# Fitting a minibinder to a MaoC-like protein

This site on a MaoC-like domain-containing protein from Lachnospiraceae mixes acidic and polar side chains with a few greasy ones, spread over strand, loop and helix. Polar groups are comfortable in water, so a binder that covers them must replace the interactions they lose. All structures and binding effects described here come from prediction, with no laboratory measurement behind them.

Target sequence: MDDFYIGQEVSVEKTFGKDEVLAFSELTGDCNPLHIDDGFAKNSRFGATIVHGMFVAGLISKVIGMQLPGEGSIYLEQNMRFLKPVYVGDCVTAKVKIKDIMQEKKIFTLETNVYGNDGTCFVSGTAKVLYEGEL

Starting minibinder, 87 residues: DRSSVSDENLESLVAPPYKDENGEPMVEATVRFKDGTVVTFSIPKSKAKPFTYKLMPGYRLVFVFEDGRYYARVYDENDELVAEAVS

The two are predicted to dock like this:
């Protein structure tokens, strides 16, 4: 039913709102004031509150679990670099591209990046995913 | 080209004209949901054929080649056509 091919790509856009960042802080316990305290963040090197790097990376996980490869995906490995901050209220796009498919083992190697509207790269990385759906 | 949307959770479906990127034409569709989710699929024309992509729970995207044109179609879980765009 679903066909996968090397070079196949899906993009998902998200705006990270304040309520969501607060919820992520409470859920994970990462209540660093850089993410949640406007006064503290204003006086930091960033100048405003920033989204947790791991919350931004969560958008990659959403794309993999929901779109490409989608249902039946099991994360094996994720390498990433956090290149620039994403500010609370910013809109970014996660792009996931198939770089390789090991057909016999059903393992996908995925390029996983997050970009701003101007092409700025906020997160770069690679994932390996076991896909238990039909190939 | 022309698009239509008839669903309470979808905002838009866009299928722009073919683009040559690095010498390979691409068929593309972008689906925007009212909750702010935006999903874009891009397929090389040489590999394009009718197949189904899962968008979100309850929605699937199908690319169809008919009468010399590519259509992007979104169906809900009742197999009702709820959005269509022509590339």
């Amino acid at each position: 039913m679903d066909d996968f091919y090397i070079g196949q790509e899906v993009s998902v856009e998200k705006t990270f709102g304040k309520d969501e960042v607060l919820a992520f802080s409470e859920l994970t316990g990462d209540c660093n004031p850089l993410h949640i305290d406007d006064g503290f963040a204003k006086n930091s090197r960033f100048g405003a509150t920033i989204v947790h790097g791991m919350f931004v990376a969560g958008l990659i996980s959403k794309v993999i679990g929901m779109q490409l490869p989608g249902e039946g995906s099991i994360y094996l490995e994720q390498n990433m670099r956090f290149l620039k901050p994403v500010y609370v209220g910013d809109c970014v796009t996660a792009k996931v591209k198939i770089k390789d498919i090991m057909q016999e083992k059903k393992i996908f190697t995925l390029e996983t990046n997050v970009y701003g509207n101007d092409g700025t790269c906020f997160v770069s990385g690679t994932a390996k995913v076991l896909y238990e759906g039909e190939l | 080209d022309r698009s239509s949307v008839s669903d309470e959770n979808l905002e838009s479906l866009v299928a722009p004209p073919y683009k040559d990127e690095n010498g390979e034409p691409m068929v593309e569709a972008t689906v925007r949901f009212k909750d702010g989710t935006v999903v874009t699929f891009s397929i090389p024309k040489s590999k394009a054929k009718p197949f189904t992509y899962k968008l979100m729970p309850g929605y699937r995207l199908v690319f169809v080649f008919e009468d010399g044109r590519y259509y992007a179609r979104v169906y809900d879980e009742n197999d009702e056509l709820v959005a269509e765009a022509v590339s």

Each trial swaps binder residues in the incumbent, the best design so far, and is judged against it. The first incumbent is the starting design, which the model cannot place reliably on the target.

## The binder's fifth and sixth strands

Trial 1 changes Phe41 to Leu in the fifth strand, where no contacts can yet be assigned. Predicted binding is about the same, so the incumbent stays. Leu41 does settle against target Val10, a natural hydrophobic partner, but with no net gain.

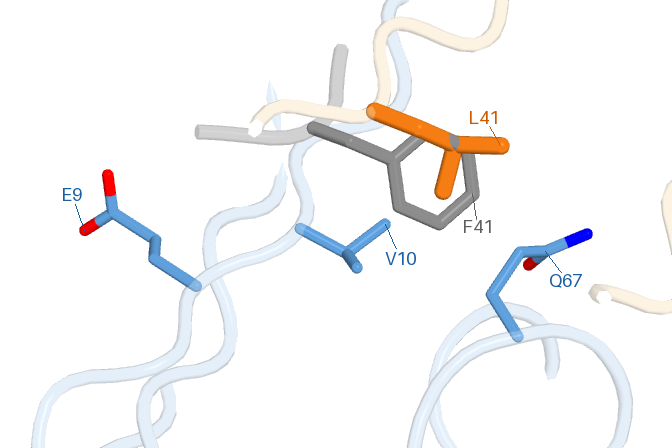
Phe41 to Leu with target Glu9, Val10 and Gln67; close-ups show the old side chain in gray, the new in orange and target residues in blue. Throughout, dashed lines are the polar contacts of just the one model drawn; some don't hold up in repeat predictions, and the text doesn't count them.

Trial 2 swaps Gly36 to Pro, Phe41 to Trp and Ile43 to Val, all in that strand and all without known partners. The combination is expected to hurt. The binder still has no dependable position, so contacts offer no explanation.

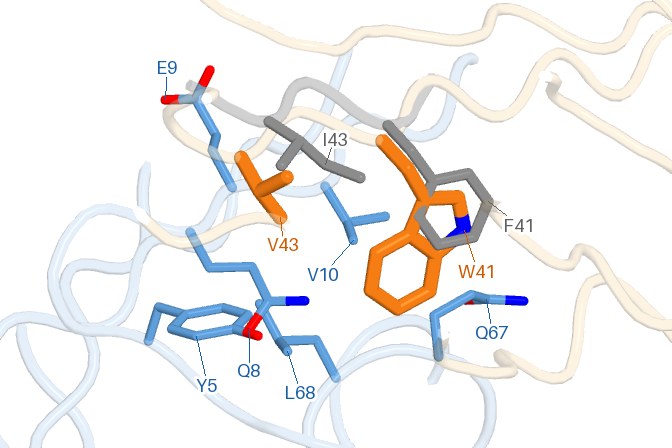
Phe41 to Trp and Ile43 to Val, with target residues including Tyr5, Val10 and Gln67.

Trial 3 takes Lys54 to Gly in the sixth strand, where contacts are likewise undefined. This is expected to hurt. The placement remains uncertain, though glycine removes a positive charge and generally makes strands less stable.

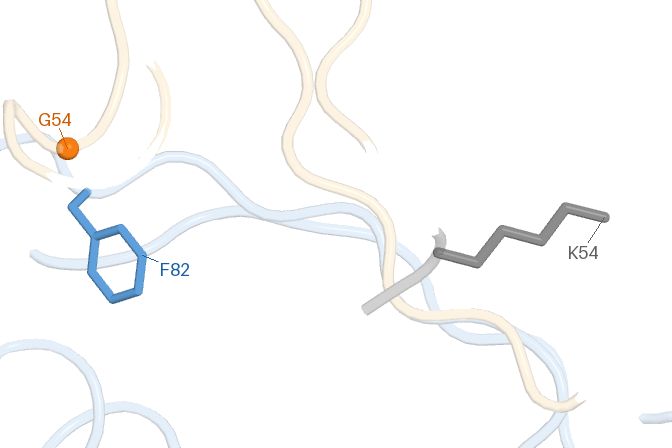
Lys54 to Gly with target Phe82.

Trial 4 changes Ser42 to Pro in the fifth strand, another position with no assigned partner. The swap is expected to help, and this design becomes the incumbent. Pro42 rests against target Glu9, and an interface emerges, with the fifth strand hydrogen bonding along the target's strand at Ser11 and Glu13. Proline restricts the backbone and may hold it in a shape suited to that pairing.

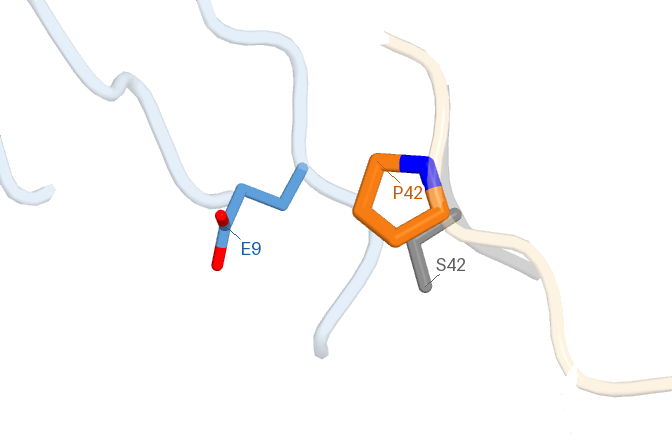
Ser42 to Pro with target Glu9.

## The strand pairing and its flanks

Trial 5 combines Val38 to Leu, Lys54 to Glu and Leu55 to Ile. Val38 shares a backbone hydrogen bond with target Glu13, and the backbone of Leu55 bonds to target Gln67. Lys54 forms a salt bridge with target Asp2 and hydrogen bonds to the target's Tyr131 and Pro69 backbone. The set is expected to hurt badly, and the binder loses its defined position. Putting a negative charge beside target Asp2 is a plausible cause, though it is not tested alone.

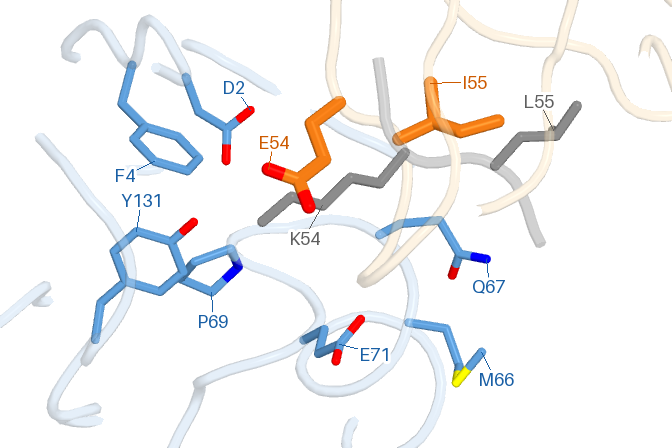
Lys54 to Glu and Leu55 to Ile, with target residues including Asp2, Gln67, Pro69 and Tyr131.

Trial 6 swaps Lys49 to Asn, Leu55 to Gln and Pro57 to Trp. The loop residues Lys49 and Pro57 respectively form a salt bridge with target Asp3 and lean on target Met66, while Leu55 bonds to target Gln67. Together the swaps are expected to hurt severely, with no reliable docking. The lost charge pair or the bulky tryptophan could each contribute.

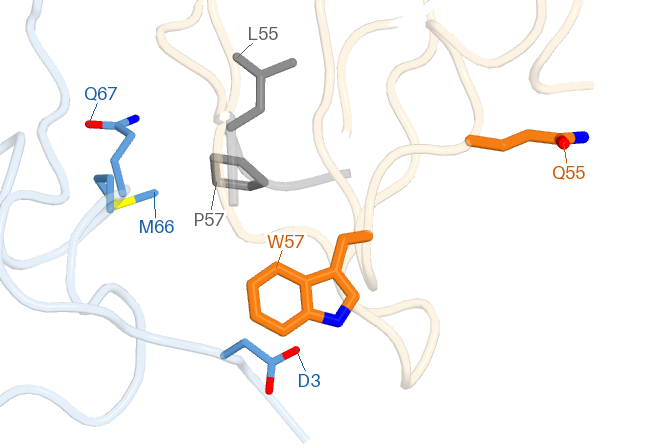
Pro57 to Trp and Leu55 to Gln, with target Asp3, Met66 and Gln67.

Trial 7 changes Thr40 to Glu, at a residue hydrogen bonded backbone to backbone with target Ser11. The model expects this to hurt greatly and no longer settles on a complex. Glutamate could make the same bond, but it favors strands less than threonine does and may be repelled by the acidic surface.

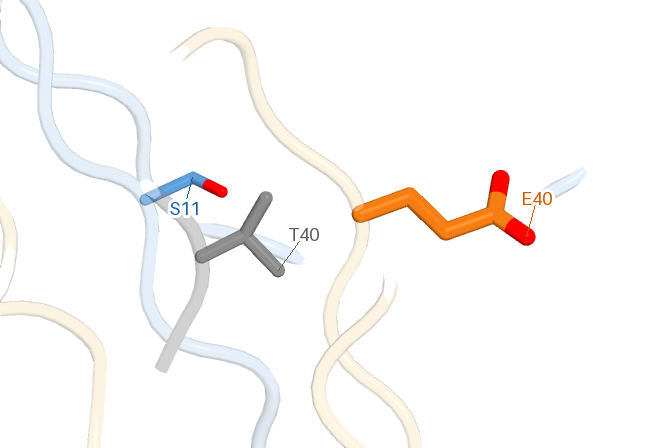
Thr40 to Glu with target Ser11.

Trial 8 takes Val38 to Ile, adding one carbon where the backbone pairs with target Glu13. The swap is expected to hurt sharply, and the docking becomes uncertain. Both side chains suit a strand, and the contacts do not explain the loss.

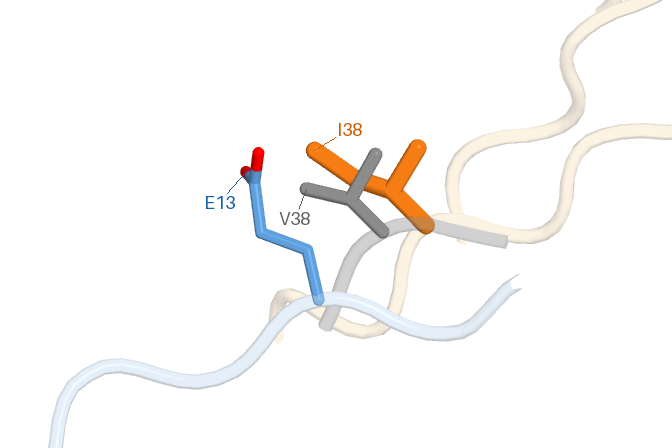
Val38 to Ile with target Glu13.

## Around the target's N-terminal loop

Trial 9 swaps Lys47 to Thr in the binder loop, where the lysine lies against target Tyr5. This is expected to hurt a great deal, leaving no trustworthy placement. Threonine may be too short to cover the ring as lysine's long chain can, and it gives up a positive charge.

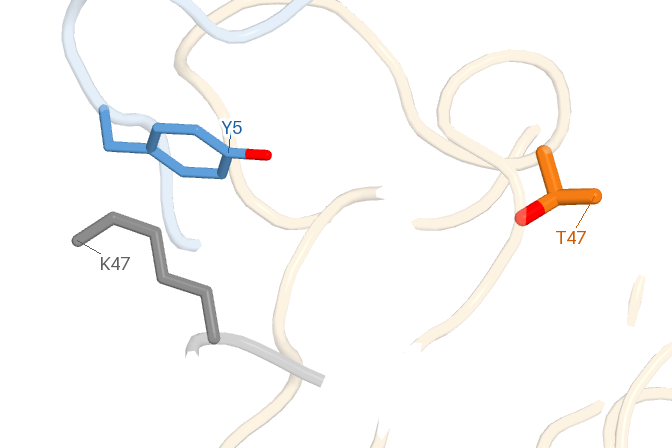
Lys47 to Thr with target Tyr5.

Trial 10 changes Phe41 to Met, Lys49 to Leu and Tyr53 to Asp. Phe41 packs against target Val10, Lys49 pairs with target Asp3, and Tyr53, in the sixth strand, just brushes target Gln8. The trio is expected to hurt heavily, and the modelled interface dissolves. Losing two rings while growing more negative may suit this site poorly, but the effects cannot be separated.

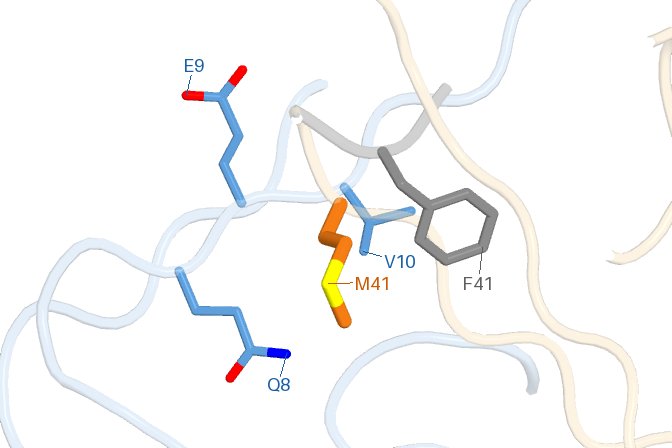
Phe41 to Met with target Gln8, Glu9 and Val10.

Trial 11 takes Lys54 to Tyr, replacing the side chain that links the target's Asp2, Pro69 and Tyr131. On its own, this swap is expected to hurt severely, and no firm arrangement remains. A neutral tyrosine cannot form the salt bridge, and its rigid ring probably cannot reach all of lysine's partners.

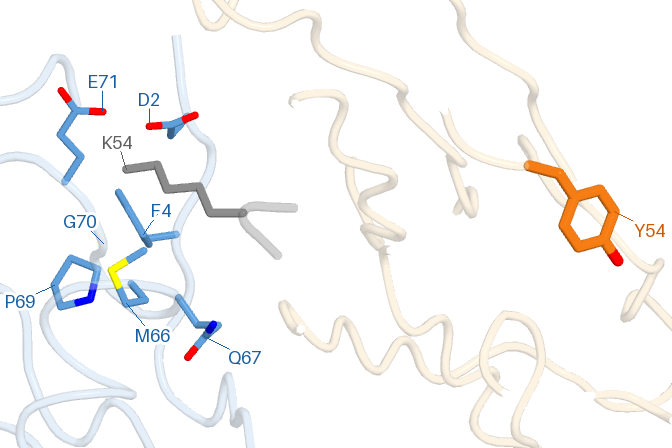
Lys54 to Tyr, with target residues including Asp2, Pro69 and Glu71.

Trial 12 joins Lys54 to Tyr with Val39 to Leu and Phe51 to Tyr. Lys54 holds its polar network, Val39 nestles against target Val12 and Gln67, and Phe51 touches target Asp3. The group is expected to hurt badly, again without clear docking. Since Tyr54 alone suffices for such a loss, little is learned about the other swaps.

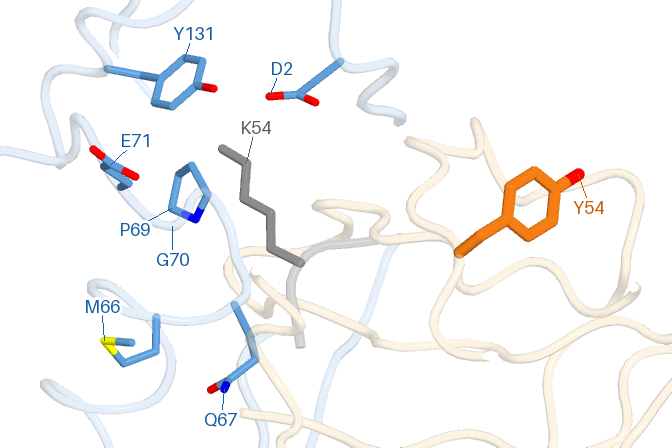
Lys54 to Tyr, with target residues including Asp2, Pro69 and Tyr131.

Trial 13 changes Tyr53 to Phe, removing the hydroxyl from a ring that only grazes target Gln8. It is expected to hurt markedly, and the binder's position becomes unreliable. So faint a contact does not account for this.

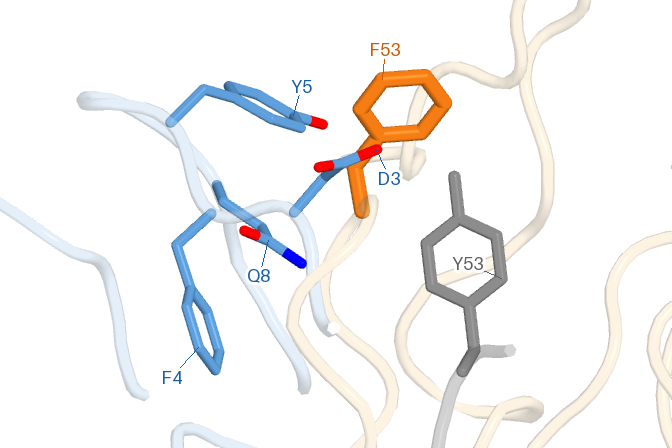
Tyr53 to Phe with target Asp3, Phe4, Tyr5 and Gln8.

Trial 14 swaps Gly36 to Asn, Lys47 to Glu and Phe51 to Glu. Gly36 scarcely meets target Glu13, while Lys47 and Phe51 rest on target Tyr5 and Asp3 respectively. A large loss is predicted, and no convincing complex forms. Two new carboxylates near the acidic loop may be repelled, although neither is isolated.

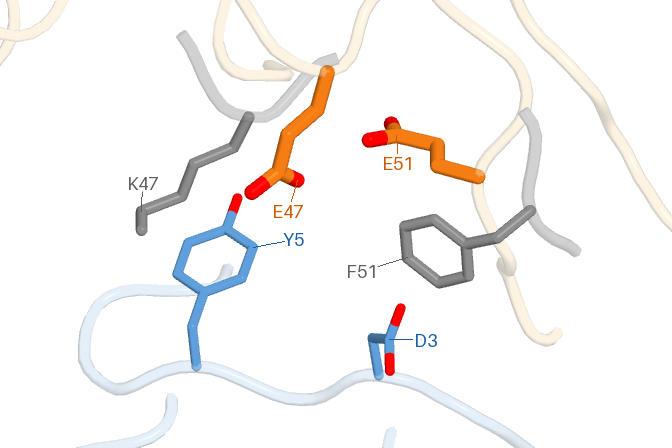
Phe51 to Glu and Lys47 to Glu, with target Asp3 and Tyr5.

## Across the binding face

Trial 15 combines Pro17 to Glu, Val38 to Ile and Tyr53 to Phe. Pro17, in the third strand, has no consistent target contact, Val38 pairs with target Glu13, and Tyr53 skims target Gln8. The set is expected to help greatly and becomes the incumbent, retaining Pro42.

Ile38 keeps the backbone bond and now also packs against target Glu13. Phe53 lies against target Gln8 and Val10, while Glu17 still has no steady partner. The added packing may contribute, yet Ile38 and Phe53 are each predicted to hurt alone. Replacing a proline could relax the binder's sheet enough to accommodate them, but Glu17 is never tested separately, so the credit belongs to the combination.

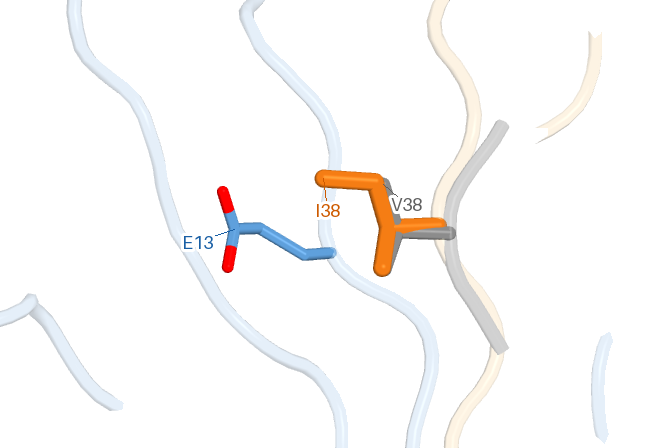
Val38 to Ile with target Glu13.

Trial 16 changes Lys47 to Ile, Lys54 to Leu and Leu55 to Thr. These residues respectively cover target Tyr5, hold the network around target Asp2, and bond to target Gln67. The swaps are expected to hurt severely, and the model loses its hold on the complex. A likely factor is that hydrocarbon side chains cannot reproduce lysine's polar interactions.

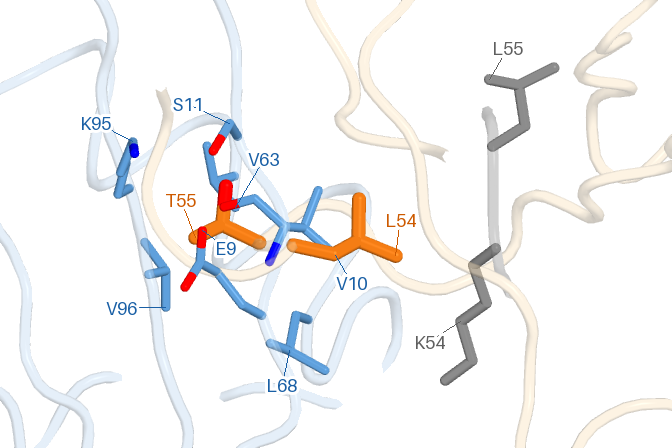
Lys54 to Leu and Leu55 to Thr, with target residues including Glu9, Val10 and Ser11.

Trial 17 swaps Val39 to Gly, Lys47 to Glu and Lys54 to Leu. Val39 packs against target Val12 and Gln67, and the lysines engage target Tyr5 and the Asp2 network. This is expected to hurt greatly, with no secure placement. Lost packing and lost positive charge are both reasonable suspects.

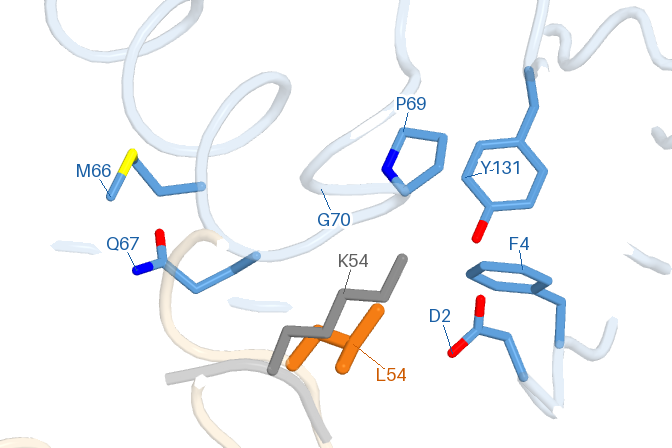
Lys54 to Leu, with target residues including Asp2, Pro69 and Tyr131.

## What the target asks of a binder

The best design is that of trial 15, carrying Glu17, Ile38, Pro42 and Phe53. It has a confidently modelled interface and far better predicted binding than the start.

Its sequence: DRSSVSDENLESLVAPEYKDENGEPMVEATVRFKDGTIVTFPIPKSKAKPFTFKLMPGYRLVFVFEDGRYYARVYDENDELVAEAVS

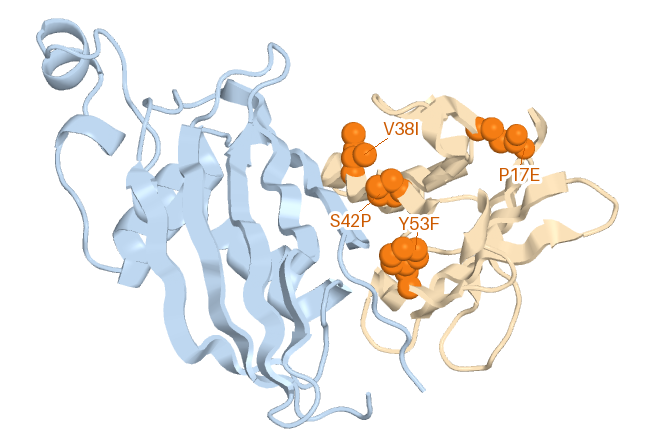
The final complex, with the target in pale blue, the binder in pale orange and side chains that differ from the start as orange spheres.

The predictions favor a binder strand paired with the target's own, with β-branched Ile38 and Thr40 making backbone bonds to target Glu13 and Ser11. Proline is favored at binder position 42, against target Glu9. Nonpolar Val39, Phe41 and Phe53 cover the target's Val12, Val10, Gln8 and Gln67, although Ile38 and Phe53 are supported only together and alongside Glu17.

On the flanks, the predictions favor lysine at binder position 54 for the target's Asp2, Pro69 and Tyr131, and at 47 for target Tyr5. The binder's Ile43, Pro44 and Phe51 also surround that tyrosine, while Leu55 and Pro57 meet target Gln67 and Met66. The models argue against replacing either of those lysines, adding acidic side chains to the binding face, or assuming that a conservative swap behaves alike in every background.